Client: The target is a protein listed as RNA signal recognition particle, possibly just one domain of it.

Target sequence: MKKNKENYVDGFLLVVPKEKVEEYKKMAEGAKKLWLQHGALDYKECIGEDLNPKPPEGAPEIPLPRSFIEAAGAKPDETVWFSFIVFESRKHRDQVNAKVMVDMEKEMKDFKDKSMPLDIGRVFYGGFKVEVGG

Starting minibinder sequence: NEELKKFVDLVIKRAEKKLKEKAKEGGNEEKAKELLKLFKDKLKKMLEKNYPISSISMFAMFFFLMLYFYDPSDDKNYKKIKDFIERFP

Co-folded model of the target and the binder:
């Protein structure tokens, strides 16, 4: 059985100040638990590492791809994150996200005295239908 | 539709409860009332325009994330939440 072509992904591009990475990871662990408990197929929080790749020596002179650093508007003291959540379908995604919204307070009560590790106004977010998968 | 209205009513009740808690902790009831009004008005507009539950869920999740970290004594915090509500398409 091949993967269901109706699989669906929520994607996020965001920045986290370097000094808040550990706080963000703790919050992300709670978010991961919440989404997986409600049926998400996968949850990944990926910190940017190799965001300025250089072409191999001797490569043709062609325009380089634009960087995720530029896209996110990240400053030198910020990290870039590419995060995603995988669902069975668009319908499944909508159902899980609604349930997560209802239950998210349970996972957030432990962060009462902490500052927000990210700026929501700088987050890119959207849903993507998987058109080619493996 | 009726399920979406129930969802929005739940979201509004939780926002009201959390903002009242934050106002008591920080002592700024005026700003909490303003944020609640802005949030409720935006949700009602989204319902009137037949936004799908996915958009309303996303709006609510980001709002609650910001609200959970909301510090009533910090004007930058207030302005960021207000701007988010007003700019959300």
């Amino acid at each position: 059985m091949k993967k269901n072509k109706e699989n669906y992904v929520d994607g996020f591009l965001l920045v986290v100040p370097k000094e808040k990475v550990e706080e963000y990871k703790k919050m992300a662990e709670g978010a991961k638990k919440l989404w997986l408990q409600h049926g998400a197929l996968d949850y990944k929080e990926c910190i940017g590492e190799d965001l300025n790749p250089k072409p191999p020596e001797g490569a043709p002179e062609i325009p380089l791809p634009r960087s995720f650093i530029e896209a996110a508007g990240a400053k030198p003291d910020e990290t870039v994150w590419f995060s995603f959540i995988v669902f069975e379908s668009r319908k499944h995604r909508d159902q899980v996200n609604a349930k997560v919204m209802v239950d998210m307070e349970k996972e957030m009560k432990d962060f009462k005295d902490k500052s927000m590790p990210l700026d929501i106004g700088r987050v890119f977010y959207g849903g993507f239908k998987v058109e080619v998968g493996g | 539709n009726e399920e979406l209205k129930k969802f929005v009513d739940l979201v509004i009740k939780r926002a009201e409860k959390k903002l009242k808690e934050k106002a008591k902790e920080g002592g700024n009831e005026e700003k909490a009332k303003e944020l609640l009004k802005l949030f409720k008005d935006k949700l009602k507009k989204m319902l009137e325009k037949n936004y799908p539950i996915s958009s309303i869920s996303m709006f609510a999740m980001f709002f609650f994330l910001m609200l959970y970290f909301y510090d009533p004594s910090d004007d930058k915090n207030y302005k960021k939440i207000k701007d988010f509500i007003e700019r959300f398409p």

What is the site like?

Consultant: It is largely hydrophobic. A target helix presents Met101, Met104 and Met108, with polar Arg90, Arg93, Asp94 and Asn97 toward one end. Nearby lie Trp35 and a loop carrying Phe111, Met116 and Ile120. The binder's third helix makes most of the contacts, helped by its first. All structures and outcomes here are computed, not measured. Each design is compared with the parent, the best design up to that point.

Client: What happens with glutamate 25 to leucine plus leucine 65 to glycine?

Consultant: The modelled interface holds level, so the parent stays. The binder loses Glu25's salt bridge to target Lys112, and Gly65 only grazes the methionine-rich patch that Leu65 covered. New hydrogen bonds elsewhere, to target Arg93 and the Met101 backbone, may compensate.

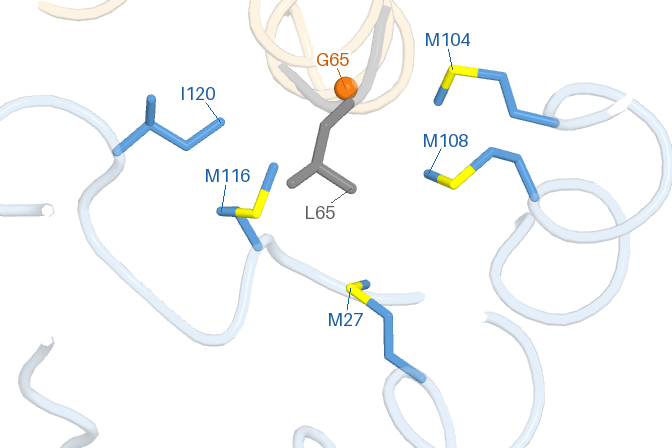
Leucine 65 to glycine, with the old side chain gray, the new residue orange, and target residues, including Met108, Met116 and Ile120, blue. Dashes in these pictures mark polar contacts in a single prediction; the discussion ignores those that don't recur across predictions.

Client: And methionine 61 to leucine, midway along the third helix?

Consultant: That is computed to be neutral. Met61 touches target Trp35, Asn97, Met101 and Met104. Leucine keeps Trp35 and Met104, which suggests a shorter hydrophobic side chain is enough here.

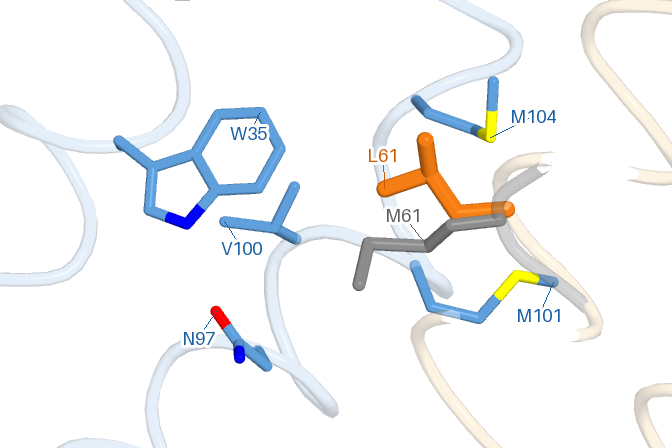
Methionine 61 to leucine, beside target Trp35, Met101 and Met104.

Client: What about glutamate 25 to tyrosine, in the first helix?

Consultant: The modelled interface is essentially unchanged. Tyrosine gives up the salt bridge to target Lys112 and finds no lasting partner, so that charge pair seems dispensable.

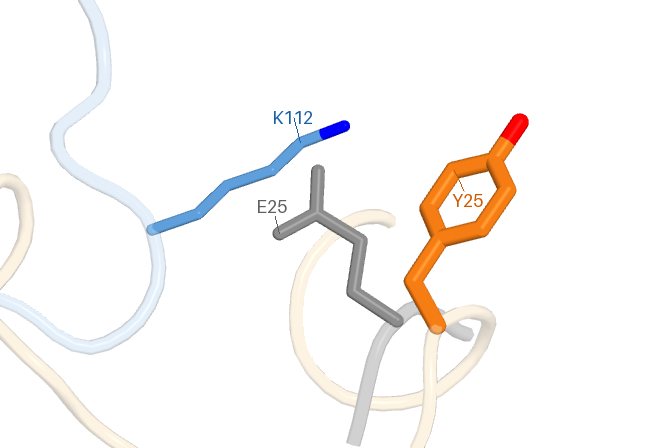
Glutamate 25 to tyrosine, with target Lys112.

Client: Suppose we combine tyrosine 68 to phenylalanine with phenylalanine 69 to glutamine?

Consultant: The modelled interface deteriorates, and the binder's placement becomes uncertain. In the parent, Tyr68 hydrogen-bonds to the target backbone at Met108 and Lys109, while Phe69 nestles among target Met27, Phe111, Met116 and Pro117. Polar glutamine may suit that greasy patch poorly, but this pair alone cannot assign blame.

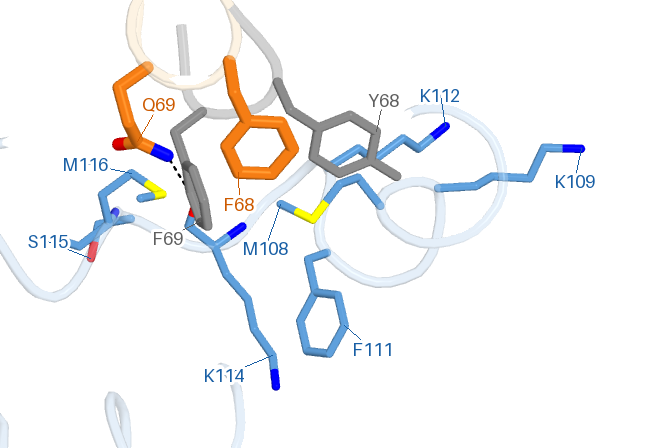
Tyrosine 68 to phenylalanine and phenylalanine 69 to glutamine, near target Met108, Phe111 and Met116.

Client: How about phenylalanine 62 to asparagine with phenylalanine 69 to leucine?

Consultant: The pair is computed to be strongly unfavorable, with no reliable docking arrangement. Two rings disappear together: Phe62 from target Ile120 and Tyr125, and Phe69 from its broad patch. Either loss could matter.

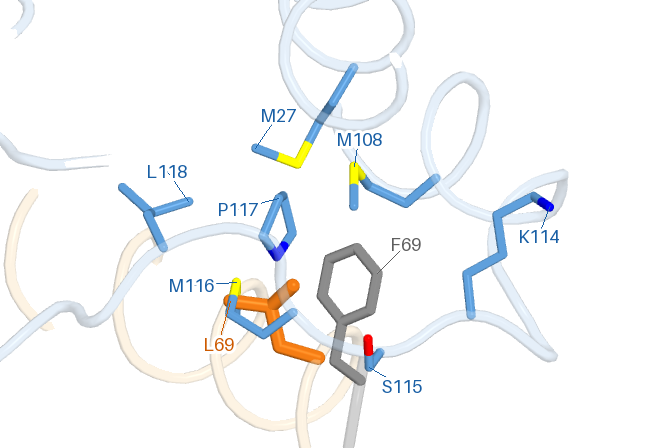
Phenylalanine 69 to leucine, overlaid on the earlier design's pose, with target Met27, Met116 and Pro117.

Client: What does methionine 61 to lysine do?

Consultant: The modelled interface deteriorates sharply, and the binder has no dependable position. Lysine is long and flexible like methionine, but burying its charge among target Trp35, Met101 and Met104 would probably be costly.

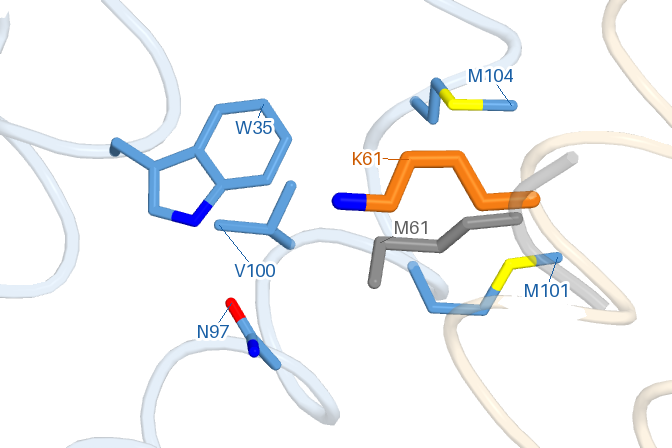
Methionine 61 to lysine, near target Trp35, Met101 and Met104.

Client: And tyrosine 68 to phenylalanine by itself?

Consultant: The modelled interface improves, and this becomes the parent. The ring loses its hydrogen bonds to the target backbone but rests against Met108, Phe111 and Lys112. Elsewhere, binder Arg14 gains a hydrogen bond to the target's Met101 backbone, and binder Ser54 one to target Arg93. Both also appeared in the level Gly65 design, so they don't fully explain the gain. The result does implicate Gln69 in the earlier pairing.

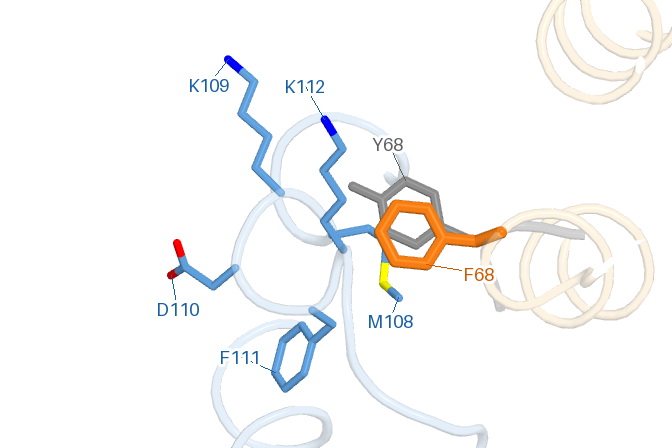
Tyrosine 68 to phenylalanine, with target Met108, Phe111 and Lys112.

Client: On that parent, what about phenylalanine 62 to isoleucine plus phenylalanine 69 to leucine?

Consultant: This is computed to be very unfavorable, and the pose is unresolved. Both replacements are hydrophobic, so greasiness alone seems insufficient. Ring size or shape may matter against target Ile120, the Met116 region, or both.

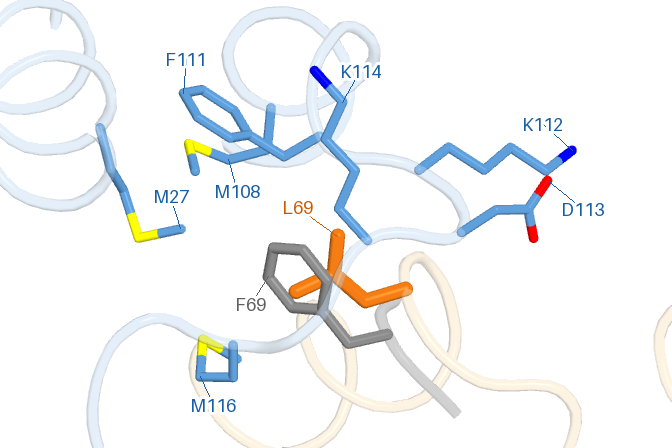
Phenylalanine 69 to leucine, near target Met27, Phe111 and Met116.

Client: In the first helix, how does valine 11 to leucine fare?

Consultant: The modelled interface deteriorates. Either residue touches target Met101, but with leucine, binder Arg14 loses its hydrogen bond to that residue's backbone and binder Phe64 leaves target Met104. The extra bulk may nudge the helices out of position.

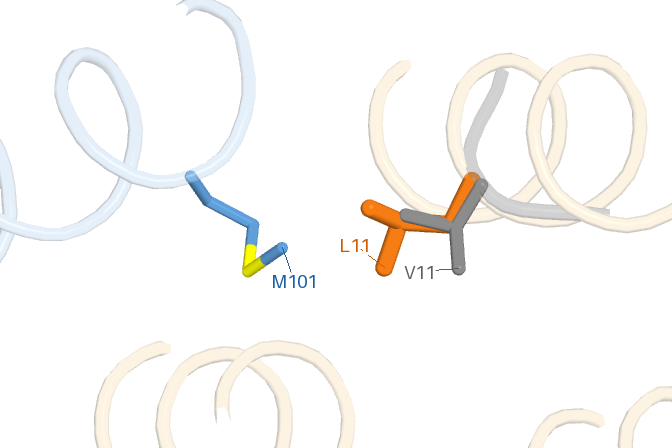
Valine 11 to leucine, beside target Met101.

Client: What about serine 57 to alanine, in the third helix?

Consultant: The modelled interface improves greatly, making this the parent. Serine touched target Asn97; alanine keeps that contact and adds Met101. Binder Leu10 also meets target Val102, and binder Ser54 meets target Asn97. Alanine favors helices and has no hydroxyl to bury, which plausibly allows a snugger fit.

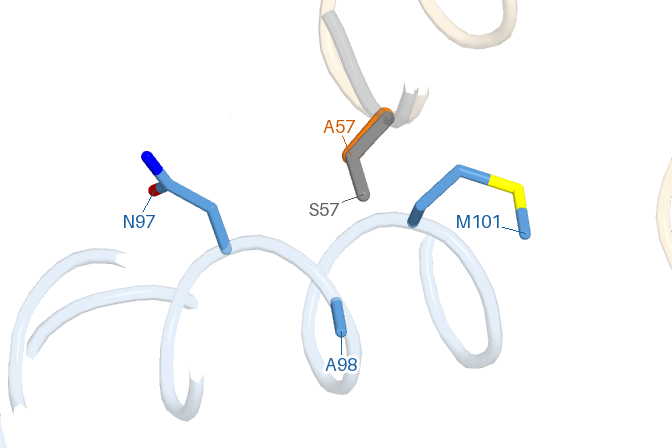
Serine 57 to alanine, with target Asn97, Ala98 and Met101.

Client: And if we now make the reverse change, phenylalanine 68 to tyrosine?

Consultant: It is computed to be neutral, so phenylalanine stays. Tyrosine regains a hydrogen bond to the target's Met108 backbone but loses contact with Lys112. Phenylalanine's earlier advantage apparently depends on the surrounding design.

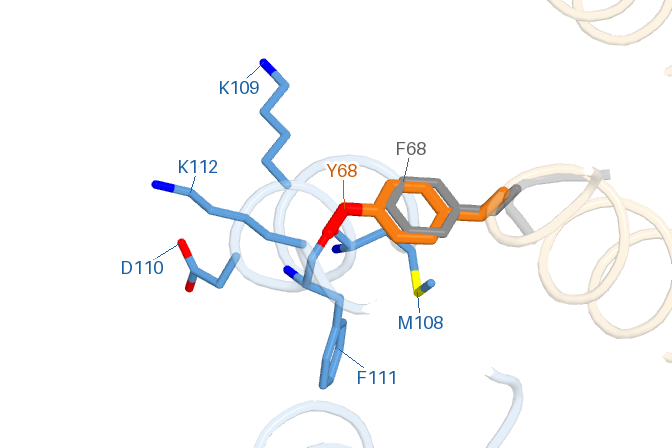
Phenylalanine 68 to tyrosine, near target Met108, Phe111 and Lys112.

Client: How does serine 54 to tyrosine turn out?

Consultant: The modelled interface deteriorates badly. Ser54, near the start of the third helix, hydrogen-bonds to target Arg93, Asp94 and Asn97. Tyrosine loses those bonds and merely leans on Arg93, while binder Ala57 loses target Met101. The ring is probably too large for this close polar contact.

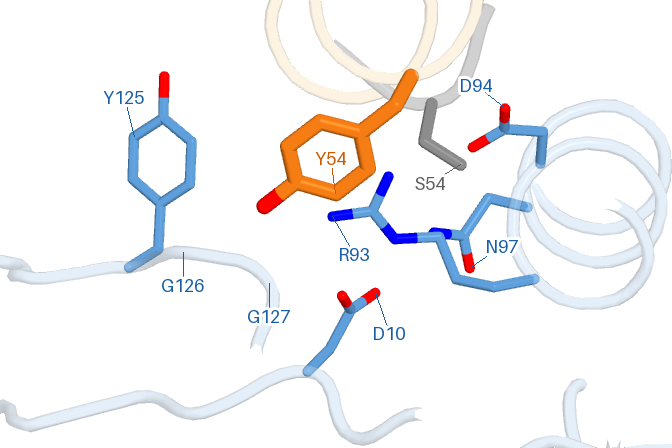
Serine 54 to tyrosine, with target Arg93, Asp94 and Asn97.

Client: What about alanine 57 to isoleucine together with methionine 61 to tyrosine?

Consultant: That combination is computed to be highly unfavorable. Both positions lose target Met101, and binder Glu21 ends up near the like-charged target Glu105. Added bulk may displace the helix, though neither change can be singled out.

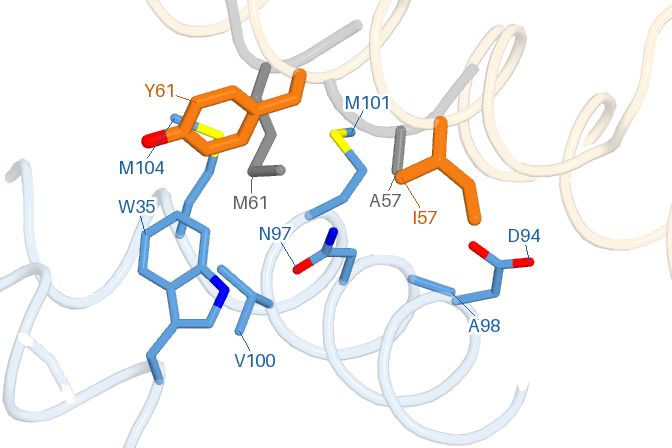
Alanine 57 to isoleucine and methionine 61 to tyrosine, near target Trp35, Asn97 and Met101.

Client: And methionine 61 to isoleucine?

Consultant: The modelled interface stays about the same, and methionine remains. Isoleucine keeps target Trp35, Met101 and Met104, though not Val100. As with leucine, a medium-sized hydrophobic side chain appears sufficient.

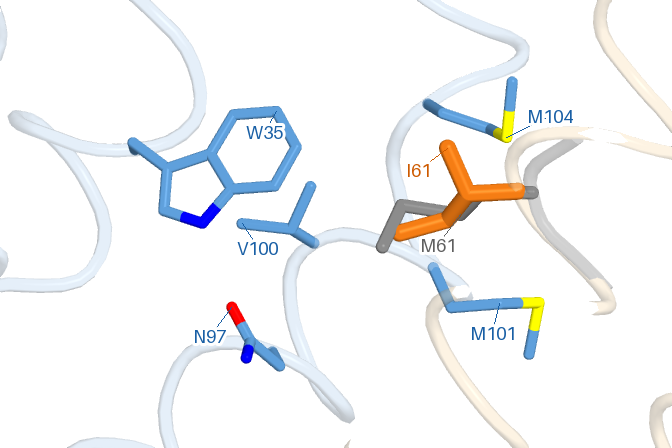
Methionine 61 to isoleucine, among target Trp35, Met101 and Met104.

Client: What comes of phenylalanine 68 to glutamate?

Consultant: The computed effect is neutral, leaving the parent in place. Glutamate retains target Met108 but loses Phe111 and Lys112. Position 68 may be exposed enough to leave a charge in water, unlike position 61.

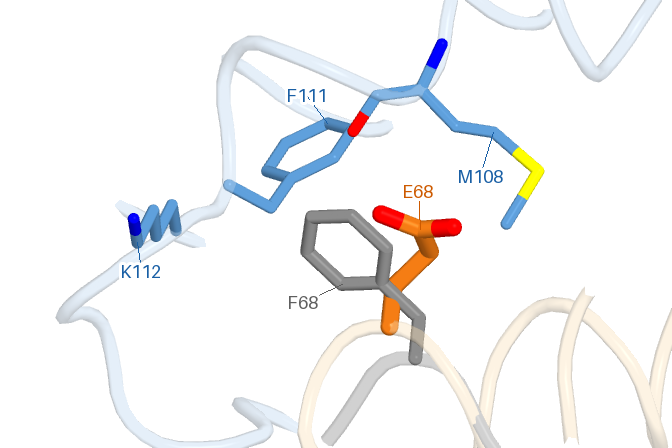
Phenylalanine 68 to glutamate, with target Met108, Phe111 and Lys112.

Client: How about alanine 60 to phenylalanine?

Consultant: The modelled interface deteriorates severely. The ring still touches target Met101, as alanine did, but binder Leu10, Ile53 and Ser54 lose contacts with target Val102, Asp94 and Arg93, respectively. It probably acts as a wedge where only a small side chain fits.

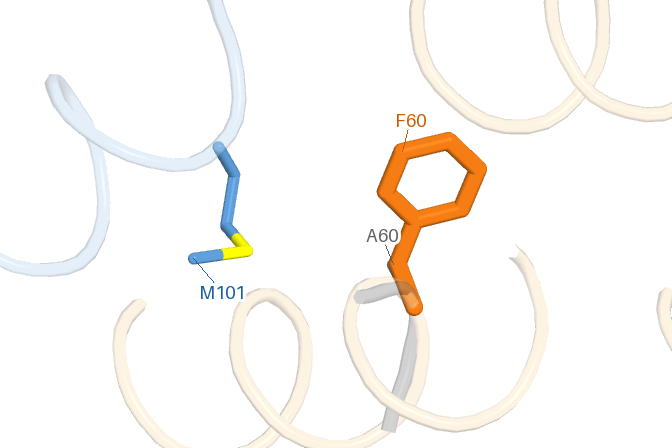
Alanine 60 to phenylalanine, beside target Met101.

Client: And methionine 61 to tryptophan?

Consultant: It is computed to be unfavorable. Tryptophan keeps target Trp35, Val100 and Met104 and reaches Leu34, but loses Met101. Since leucine also lost Met101 without penalty, the ring's bulk is the likelier problem.

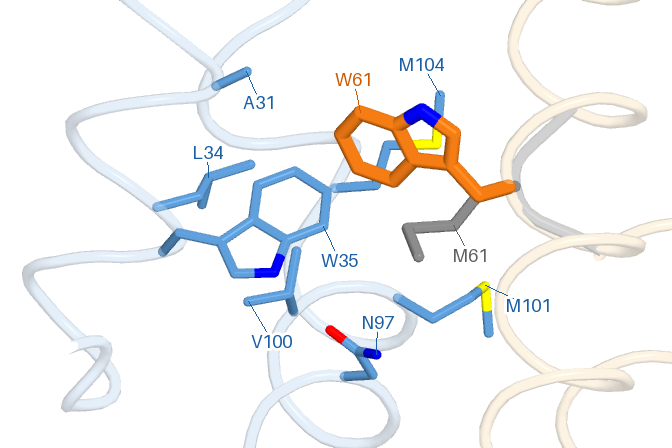
Methionine 61 to tryptophan, with target Leu34, Trp35, Val100 and Met104.

Client: What happens with alanine 60 to leucine plus phenylalanine 64 to leucine?

Consultant: The modelled interface deteriorates steeply, leaving no trustworthy pose. In the parent, both residues touch target Met101, and Phe64 also covers Met104. Crowding at 60 would fit the phenylalanine result there, but losing the ring at 64 may contribute.

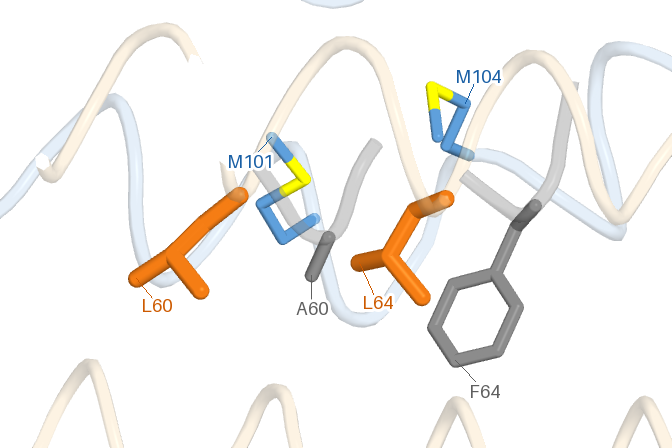
Alanine 60 to leucine and phenylalanine 64 to leucine, near target Met101 and Met104.

Client: And proline 52 to serine with serine 55 to threonine, where a loop enters the third helix?

Consultant: The pair is computed to be favorable and is carried forward. Pro52 rested on target Arg90, whereas serine only brushes Arg90, Arg93 and Asp94. Neither residue at 55 holds a lasting target contact. Farther along, binder Phe62 gains target Val123. Serine often caps a helix's start, which might help, but the contacts don't explain the gain or separate the changes.

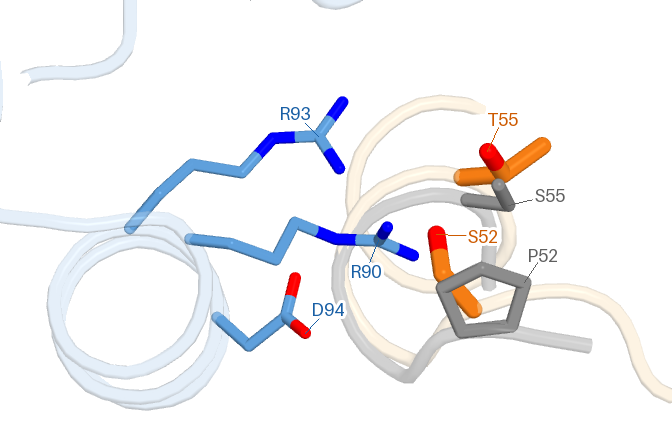
Proline 52 to serine and serine 55 to threonine, near target Arg90, Arg93 and Asp94.

Client: Which design is best overall?

Consultant: That last one, carrying Ser52, Thr55, Ala57 and Phe68. Its modelled interface improves greatly over the start and is predicted with confidence, though real binding is unknown.

Final sequence: NEELKKFVDLVIKRAEKKLKEKAKEGGNEEKAKELLKLFKDKLKKMLEKNYSISTIAMFAMFFFLMLFFYDPSDDKNYKKIKDFIERFP

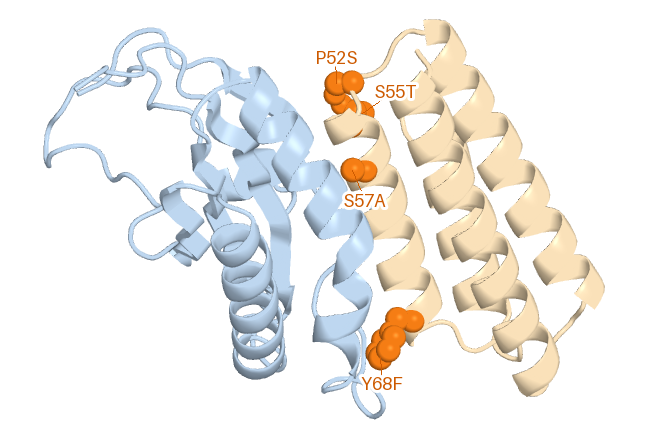
The final complex, with the target pale blue, the binder pale orange, and side chains that differ from the start as orange spheres.

Client: So what does this target want from a binder?

Consultant: The predictions favor a closely seated third helix, with small side chains facing the target helix: serine at 54 to hydrogen-bond with target Arg93, Asp94 and Asn97, and alanine at 57 and 60 against target Met101. Binder position 61 suits methionine, leucine or isoleucine beside target Trp35 and Met104. The first helix adds support, with valine preferred to leucine at 11 and Arg14 bonding to the target backbone.

They also favor keeping the binder's phenylalanines: 62 against target Ile120, 64 against Met101 and Met104, and 69 against Met27 and the Phe111 to Pro117 loop, although these were replaced only in paired changes. Ser52 with Thr55 is favored as a pair, while binder positions 25 and 68 are tolerant. The things to avoid are bulk at 54 or 60, lysine or tryptophan at 61, and probably a polar side chain at 69.